# Designing a minibinder against TrbM

The target is the conjugal transfer protein TrbM from Limnohabitans.

Target sequence: MFRKSLIIWTLGVTVLIPPAQAQAALDGDEKLACEALLCLAASTRPAECVPSIRKYFSISFRLFKDTLRGRLNFLNLCPVVTLPHMQSFKNALVNGAGRCDAASINQANYQGDMDSGFRVENVMPSYCVAYFGNGLVQSGAPVYVGEPQFGGHWVEAKDYAVALQEYTAMRARQAAQAVSADQP

Starting binder: MSREEIEDREEEKKEEMLEELKEMAEELKKKGDEKKAKIFEEMAKLMEDIIKHHREMRRRRRRR

Folding the sequences together gives this model.
Amino acid sequence: MFRKSLIIWTLGVTVLIPPAQAQAALDGDEKLACEALLCLAASTRPAECVPSIRKYFSISFRLFKDTLRGRLNFLNLCPVVTLPHMQSFKNALVNGAGRCDAASINQANYQGDMDSGFRVENVMPSYCVAYFGNGLVQSGAPVYVGEPQFGGHWVEAKDYAVALQEYTAMRARQAAQAVSADQP
Amino acid sequence: MSREEIEDREEEKKEEMLEELKEMAEELKKKGDEKKAKIFEEMAKLMEDIIKHHREMRRRRRRR
């Protein structure tokens, strides 16, 4: 009775071998590509997203068209992209992810020179229109505050009320200064 | 749109994605494609963690 129980316990340890096979099926860039598809679309990201996001944005070449192609090829490693609605989602991510937060749009829309002055245009880039227009993208679009000729800029939707108050106060100070400068 | 409406819509989209991943995993199991089915199961697990994280961030915000 005692001896057969010891033999059963030692044989039970060998049942753990199958997990190594599952780990081998899940390693490499295929897994990272699948995780990146979900993580790039997320409005808030748990720590489990860090490896896939880091891998995705590490794909960078001197010509931006080559960067887009490299990132597209990476996401194509995930079998989920063979589904029809996933093709448009994948394309929206490659063109828009990392480029459509308020700071990125402000940078992309920044224009002018020292002679004509600098401004941020209030027309959303087309790749961001496509990005936020995709039904699977989970973040909200930034919102423009003010007018381009008067220091307007993009902010995240959650920050709009505060940004509008700050912009209005700045405009009021500018109006007061313009009146003072016209006084003899 | 209010922040609550935005977050509700975002949560609904996450839940729809989760259900689709589970359905695709089951379809692939029925077709005998165990490798692809496993991948979709793992994506579903990550999507659950994303949803949990989203809900935790909403809960912390409401407590203020």
């Amino acid at each position: 009775m005692f001896r057969k129980s010891l033999i059963i316990w030692t044989l039970g340890v060998t049942v753990l071998i199958p997990p190594a096979q599952a780990q081998a099926a899940l390693d490499g860039d295929e897994k990272l590509a699948c995780e990146a598809l979900l993580c790039l679309a997320a409005s808030t990201r748990p720590a489990e997203c860090v490896p896939s996001i880091r891998k995705y944005f590490s794909i960078s070449f001197r010509l931006f068209k080559d960067t887009l192609r490299g990132r597209l090829n990476f996401l194509n490693l995930c079998p989920v992209v063979t589904l029809p609605h996933m093709q448009s989602f994948k394309n929206a991510l490659v063109n828009g992810a990392g480029r459509c937060d308020a700071a990125s749009i402000n940078q992309a829309n920044y224009q002018g020179d020292m002679d004509s002055g600098f401004r941020v245009e209030n027309v959303m880039p087309s790749y961001c229109v496509a990005y936020f227009g995709n039904g699977l993208v989970q973040s909200g679009a930034p919102v423009y505050v003010g007018e381009p000729q008067f220091g307007g800029h993009w902010v995240e939707a959650k920050d709009y009320a505060v940004a509008l108050q700050e912009y209005t106060a700045m405009r009021a100070r500018q109006a007061a200064q313009a009146v003072s400068a016209d006084q003899p | 749109m209010s922040r609550e409406e935005i977050e509700d819509r975002e949560e609904e989209k996450k839940e729809e994605m989760l259900e689709e991943l589970k359905e695709m995993a089951e379809e692939l199991k029925k077709k005998g494609d165990e490798k692809k089915a496993k991948i979709f199961e793992e994506m579903a697990k990550l999507m659950e963690d994303i949803i949990k994280h989203h809900r935790e961030m909403r809960r912390r915000r409401r407590r203020r």

All structures and outcomes here are computed predictions, not laboratory measurements.

## Design 1: K13Y/L21K

On the binder's first helix, Lys13 hydrogen-bonds to the backbone of target Val137 and lies against Gln138, while Leu21 touches target Leu38. The variant's predicted interaction is far weaker than the starting design's, and no reliable binding mode emerges. Losing a hydrogen bond or putting charge beside a leucine could each be responsible.

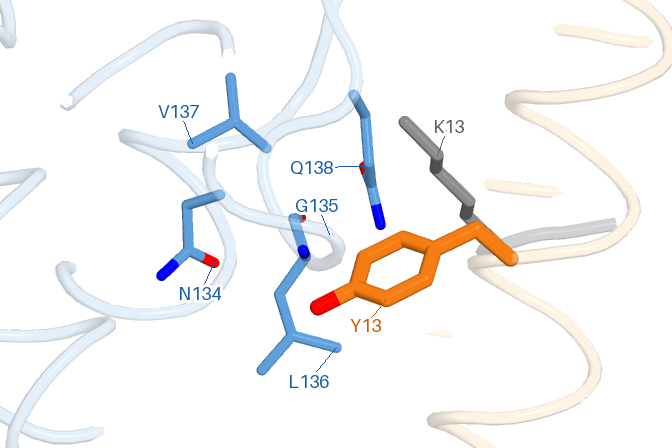
K13Y overlaid on the earlier pose near target Val137 and Gln138, with the old side chain gray, the new one orange and target residues blue. These views use one predicted model apiece and draw its polar contacts as dashes; some don't hold up in repeat predictions, and the text doesn't count them.

## Design 2: K38E/D49K

On the second helix, Lys38 has no steady partner, and Asp49 sits near the like charge of target Glu48. Compared with the starting design, the variant ranks higher for predicted binding and becomes the current lead. Binder Lys49 rests against target Glu48, while Glu38 makes no stable contact. Relief of repulsion is the likely reason, though neither substitution is tested alone.

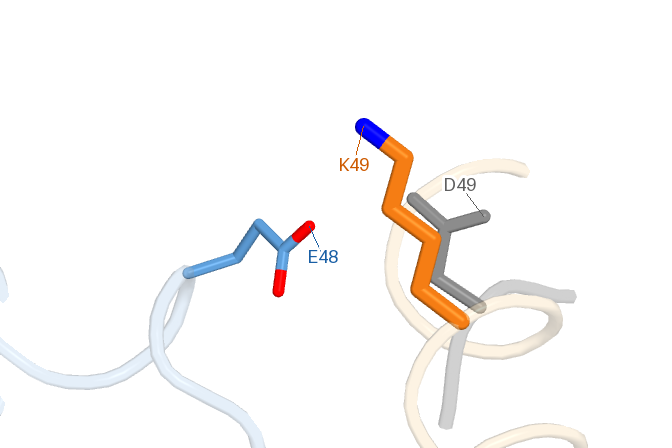
D49K beside target Glu48.

## Design 3: M47Q

Binder Met47, on the second helix, touches target Leu38. M47Q is predicted to improve binding and is carried forward. The glutamine hydrogen-bonds to target Gln138, suggesting that a polar group suits this spot. Binder Phe40 also gains contact with target Met86, although Lys13 and Glu20 lose their hydrogen bonds to the target.

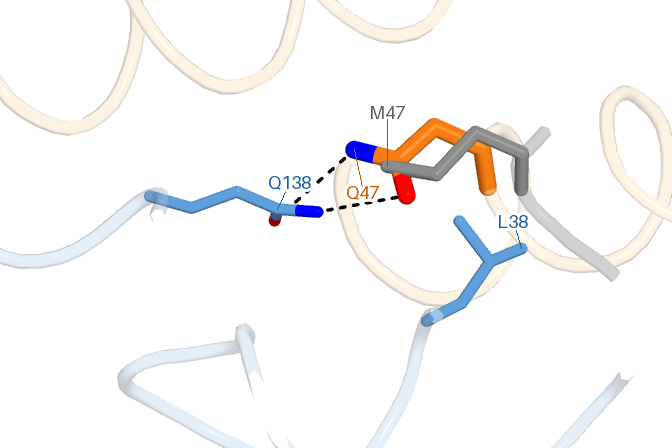
M47Q with target Leu38 and Gln138.

## Design 4: I6V/E7N/E42K/I50Y

Binder Ile6 lies against target Ala157 and Lys158, Glu7 grazes Lys158, Glu42 grazes Leu26, and Ile50 sits among Ala42, Pro46 and Cys49. Modeling suggests a large loss of affinity, with no dependable placement of the binder. Tyrosine may be too bulky for the Ile50 site, but the other substitutions could contribute.

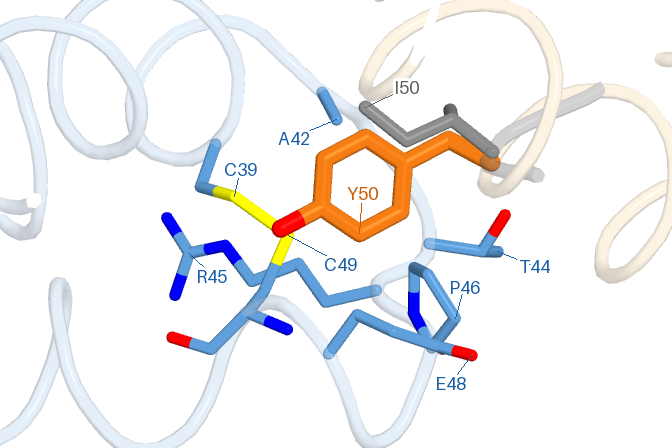
I50Y overlaid on the earlier pose near target Ala42, Pro46 and Cys49.

## Design 5: E10D/I39V/E42A/L46N

Binder Glu10 hydrogen-bonds to target Ser43, Ile39 touches Leu26, Cys34, Pro79 and Val80, Glu42 brushes Leu26, and Leu46 covers Glu35 and Leu38. The predicted verdict is a badly impaired binder. It docks differently, and the shorter side chains make glancing contacts at most. A polar asparagine beside target Leu38 is one plausible cause.

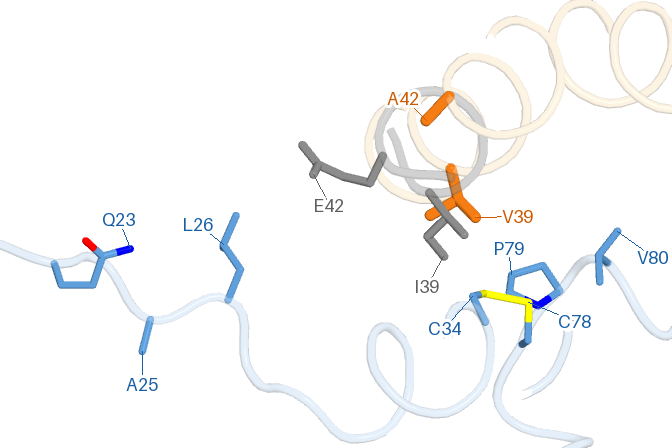
I39V/E42A near target Leu26, Cys34, Pro79 and Val80.

## Design 6: E7Y

Glu7, early in the binder's first helix, only skims target Lys158. The variant's predicted interaction about matches that of the current lead, which stays. The tyrosine lies against target Lys158, but binder Arg3 loses that contact and Glu10 loses its hydrogen bond to target Ser43. These effects may cancel.

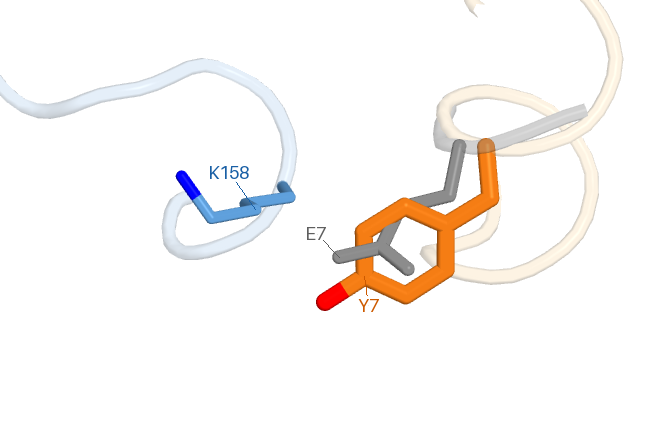
E7Y beside target Lys158.

## Design 7: L46V

Binder Leu46, midway along the second helix, rests on target Glu35 and Leu38. Against the current lead, the variant ranks lower for predicted binding and is dropped. Valine keeps both partners, while contacts elsewhere rearrange. Being shorter and less favorable in a helix, it probably fills this site less well.

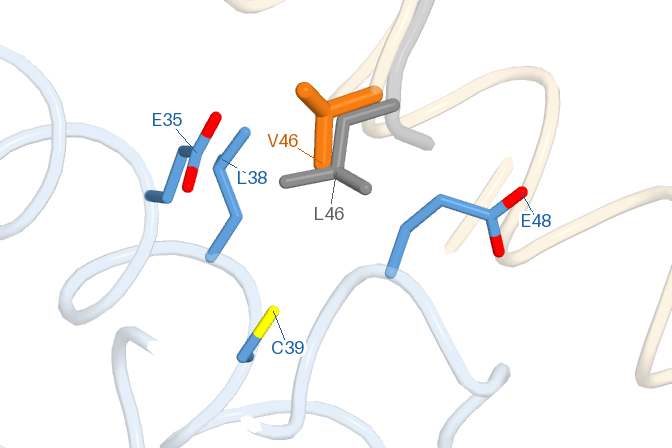
L46V with target Glu35 and Leu38.

## Design 8: F40Y/Q47K

Binder Phe40 sits against target Val80, Leu83 and Met86, and Gln47 hydrogen-bonds to target Gln138. F40Y/Q47K is predicted to impair binding severely and is discarded. Binder Lys47 keeps the hydrogen bond and reaches target Leu38, but Tyr40 loses target Met86, and Ile39 loses Cys34 and Val80. Either the hydroxyl or the new charge may be unwelcome on these nonpolar surfaces.

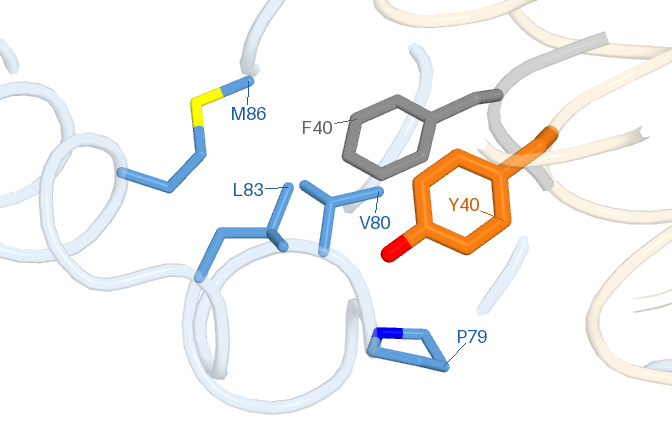
F40Y among target Val80, Leu83 and Met86.

## Design 9: K13E/I39F

Binder Lys13 leans on target Gln138, and Ile39 nestles among target Leu26, Cys34, Pro79 and Val80. Modeling suggests that the binder loses affinity, so the current lead stands. Glu13 only brushes the target's Gln138 loop, while Phe39 trades target Leu26 and Val80 for Glu30. The ring may be too large here, though the charge reversal could also matter.

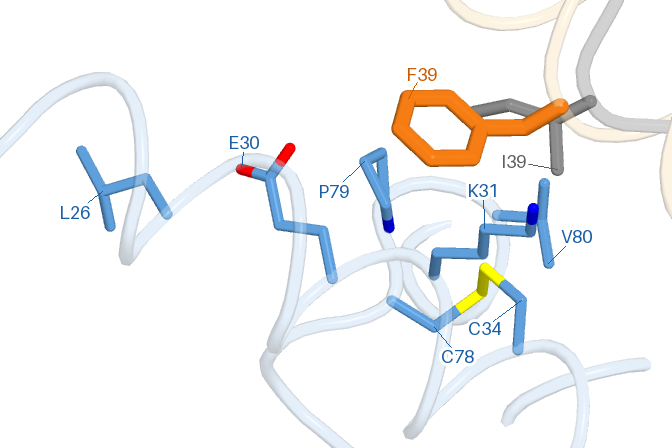
I39F near target Leu26, Glu30, Cys34, Pro79 and Val80.

## Design 10: L28Q/H54F

Leu28, late in the binder's first helix, has no regular partner, and His54, on the second, grazes target Ser43 and Thr44. The predicted verdict is an improved binder, which becomes the current lead. Gln28 reaches target Leu83, as does binder Lys36, and Phe54 lies against target Thr44. Added contact at either end of the interface could explain the gain.

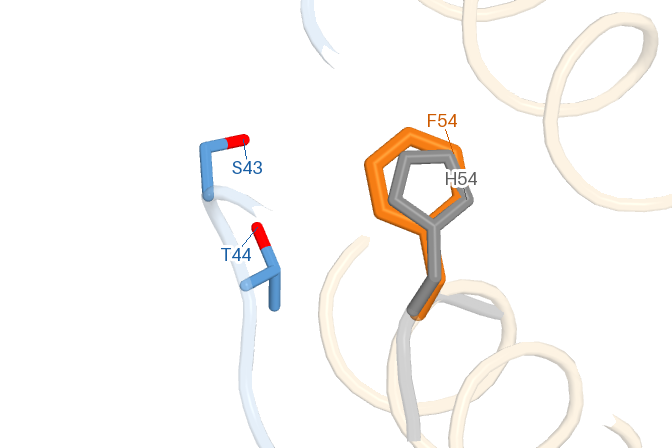
H54F beside target Ser43 and Thr44.

## Design 11: F54S

Binder Phe54 rests on target Thr44. The variant's predicted interaction keeps roughly the same strength, and the current lead is retained. Serine hardly reaches the threonine, while binder Lys14 and Met17 recover contacts with target Ser43 and Phe89, respectively. The ring looks dispensable, hinting that L28Q mattered in the previous design.

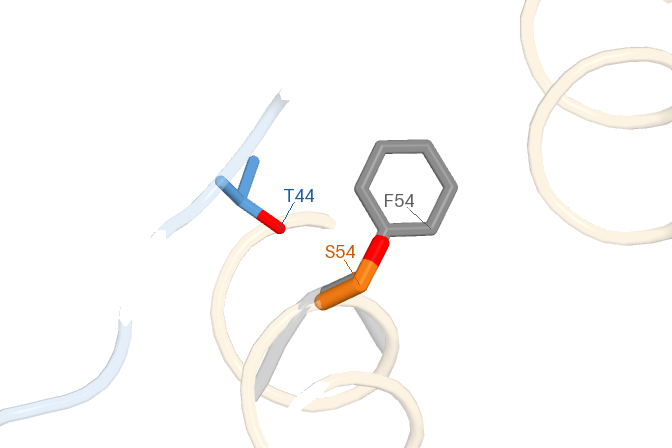
F54S beside target Thr44.

## Design 12: M24L/H53P

Binder Met24 touches target His85 and Met86. His53 lies along target Thr44, Arg45 and Pro46, hydrogen-bonding to the Arg45 backbone. The variant ranks far below the current lead for predicted binding and is set aside. Leu24 shifts to target Leu83, and Pro53 has no lasting contact. Proline is the likelier cause, since it removes the hydrogen bond and tends to break helices.

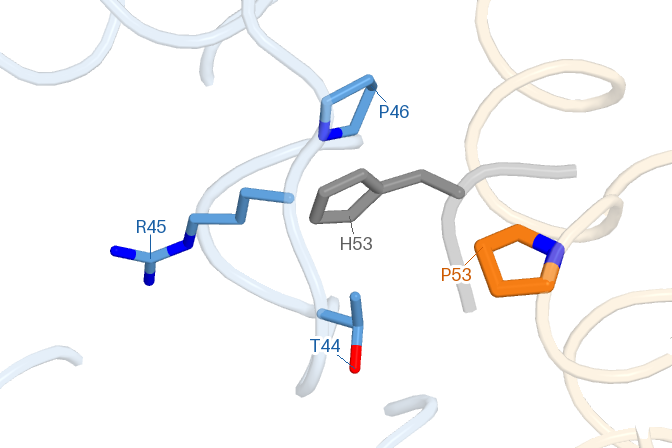
H53P by target Thr44, Arg45 and Pro46.

## Design 13: K14S/I39A/E42F/L46F

Binder Lys14 touches target Gln138, Ile39 meets Leu26, Cys34, Pro79 and Val80, Glu42 has no steady partner, and Leu46 covers Glu35 and Leu38. Together the substitutions are expected to improve binding, giving a new current lead.

Binder Phe42 spreads over target Leu26, Lys31, Cys34 and Glu35, and Phe46 keeps leucine's partners while adding Cys39, Glu48 and Cys49. Ala39 retains target Leu26 and Pro79, perhaps leaving room for the neighboring ring. Binder Ser14 hydrogen-bonds to target Gln138 as Gln47 stops doing so. Broader nonpolar coverage is the likely benefit, but no single substitution can be credited.

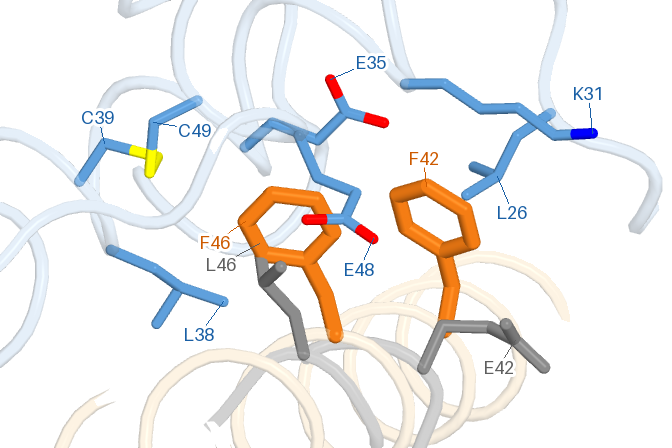
E42F/L46F against target Leu26, Lys31, Glu35, Leu38, Cys39, Glu48 and Cys49.

## Design 14: S14A/M17F/M24S/E34L

Binder Ser14 hydrogen-bonds to target Gln138, Met17 sits among Leu38, Phe89 and Leu136, Met24 touches His85, and Glu34 skims Ala24. Modeling suggests that affinity is retained, and the current lead stays. Phe17 keeps methionine's partners, Ala14 loses the hydrogen bond, Ser24 loses contact, and Leu34 remains peripheral. Position 17 apparently accepts either large hydrophobic residue.

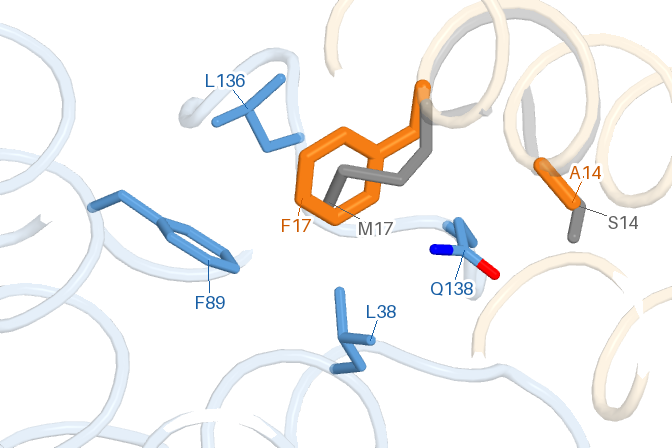
S14A/M17F with target Leu38, Phe89, Leu136 and Gln138.

## Design 15: E7A/E34R

Binder Glu7 and Glu34 make only fleeting contact with target Lys158 and Ala24, respectively. The predicted verdict is an equivalent binder, so neither substitution is kept. Ala7 loses contact and Arg34 still just brushes target Ala24. Both positions probably lie too near the rim to matter much.

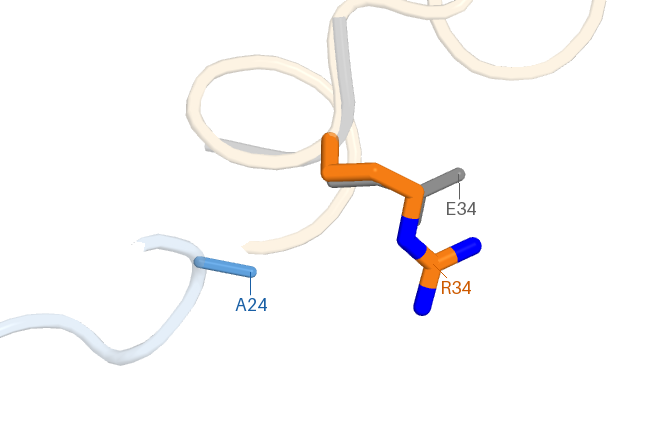
E34R near target Ala24.

## Design 16: F54H

This substitution restores the binder's original histidine where Phe54 meets target Thr44. The variant's predicted interaction is about as strong as the current lead's, and Phe54 stays. Histidine makes the same contact, again suggesting a tolerant position. Binder Glu10 lets go of target Ser139 and Gly140 at no apparent cost.

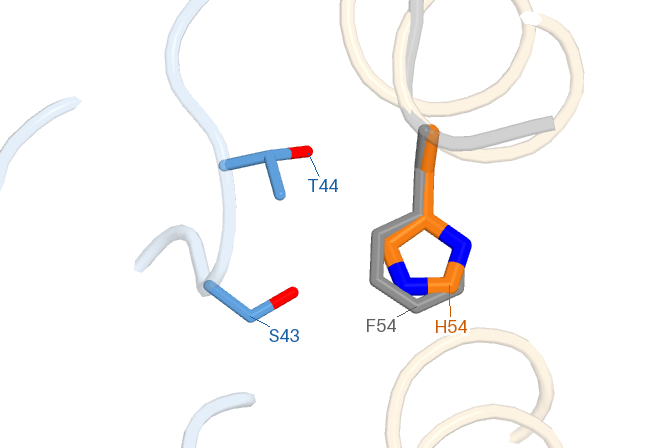
F54H beside target Ser43 and Thr44.

## Design 17: E20Q/L21D/E38Q/F54M

Binder Glu20 hydrogen-bonds to target His85, Leu21 grazes Leu38, Glu38 touches Ala24, and Phe54 touches Thr44. The variant ranks level with the current lead for predicted binding and is not adopted. Gln20 loses the hydrogen bond, while the other new residues keep their predecessors' contacts. Tolerance of Asp21 suggests that this position need not be hydrophobic in this design.

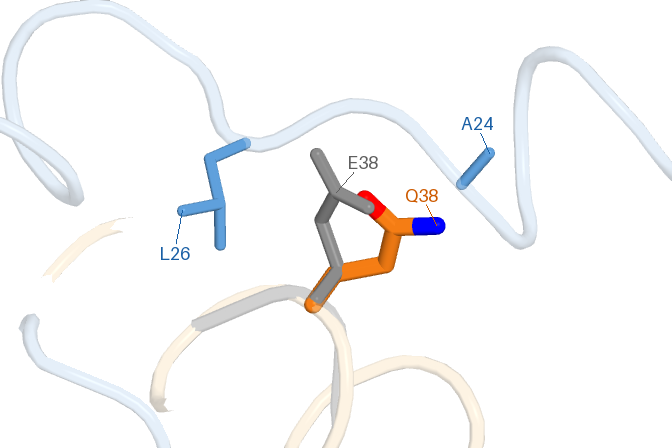
E38Q near target Ala24 and Leu26.

## What TrbM wants from a binder

The best overall is design 13, which carries K14S/L28Q/K38E/I39A/E42F/L46F/M47Q/D49K/H54F. It has a confidently modeled interface and far better predicted binding than the starting design.

Final binder: MSREEIEDREEEKSEEMLEELKEMAEEQKKKGDEKKAEAFEFMAKFQEKIIKHFREMRRRRRRR

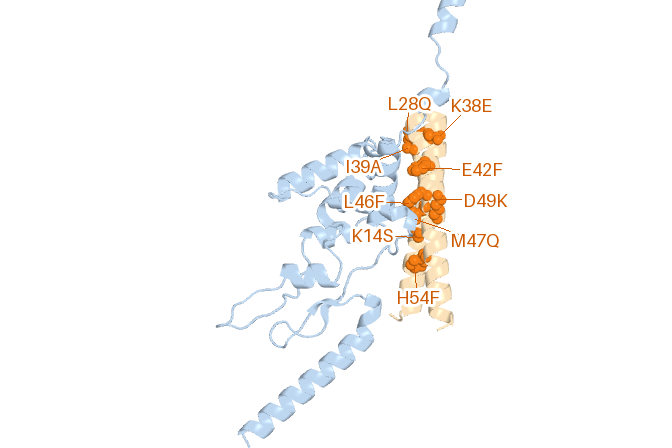
The final complex, with the target pale blue, the binder pale orange and side chains that differ from the start as orange spheres.

The predictions favor a hydrophobic core around target Leu38, supplied by binder Met17 (or phenylalanine), Met43, Phe46 and Ile50. Beside it, they favor Phe42 over target Leu26 and Cys34, paired with a small Ala39, and Phe40 against target Val80, Leu83 and Met86.

Around that core, they favor lysine over aspartate at binder position 49, facing target Glu48, and glutamine over methionine at 47. Binder His53 and Lys13 hydrogen-bond to the backbones of target Arg45 and Val137, respectively, and look worth keeping. Binder positions 7, 34 and 54 tolerate varied side chains.

The predictions argue most clearly against a smaller side chain at binder position 46. Proline at 53, tyrosine at 40 or 50, phenylalanine at 39 and lysine at 47 also accompany weaker predicted binding, although each appears only alongside other substitutions.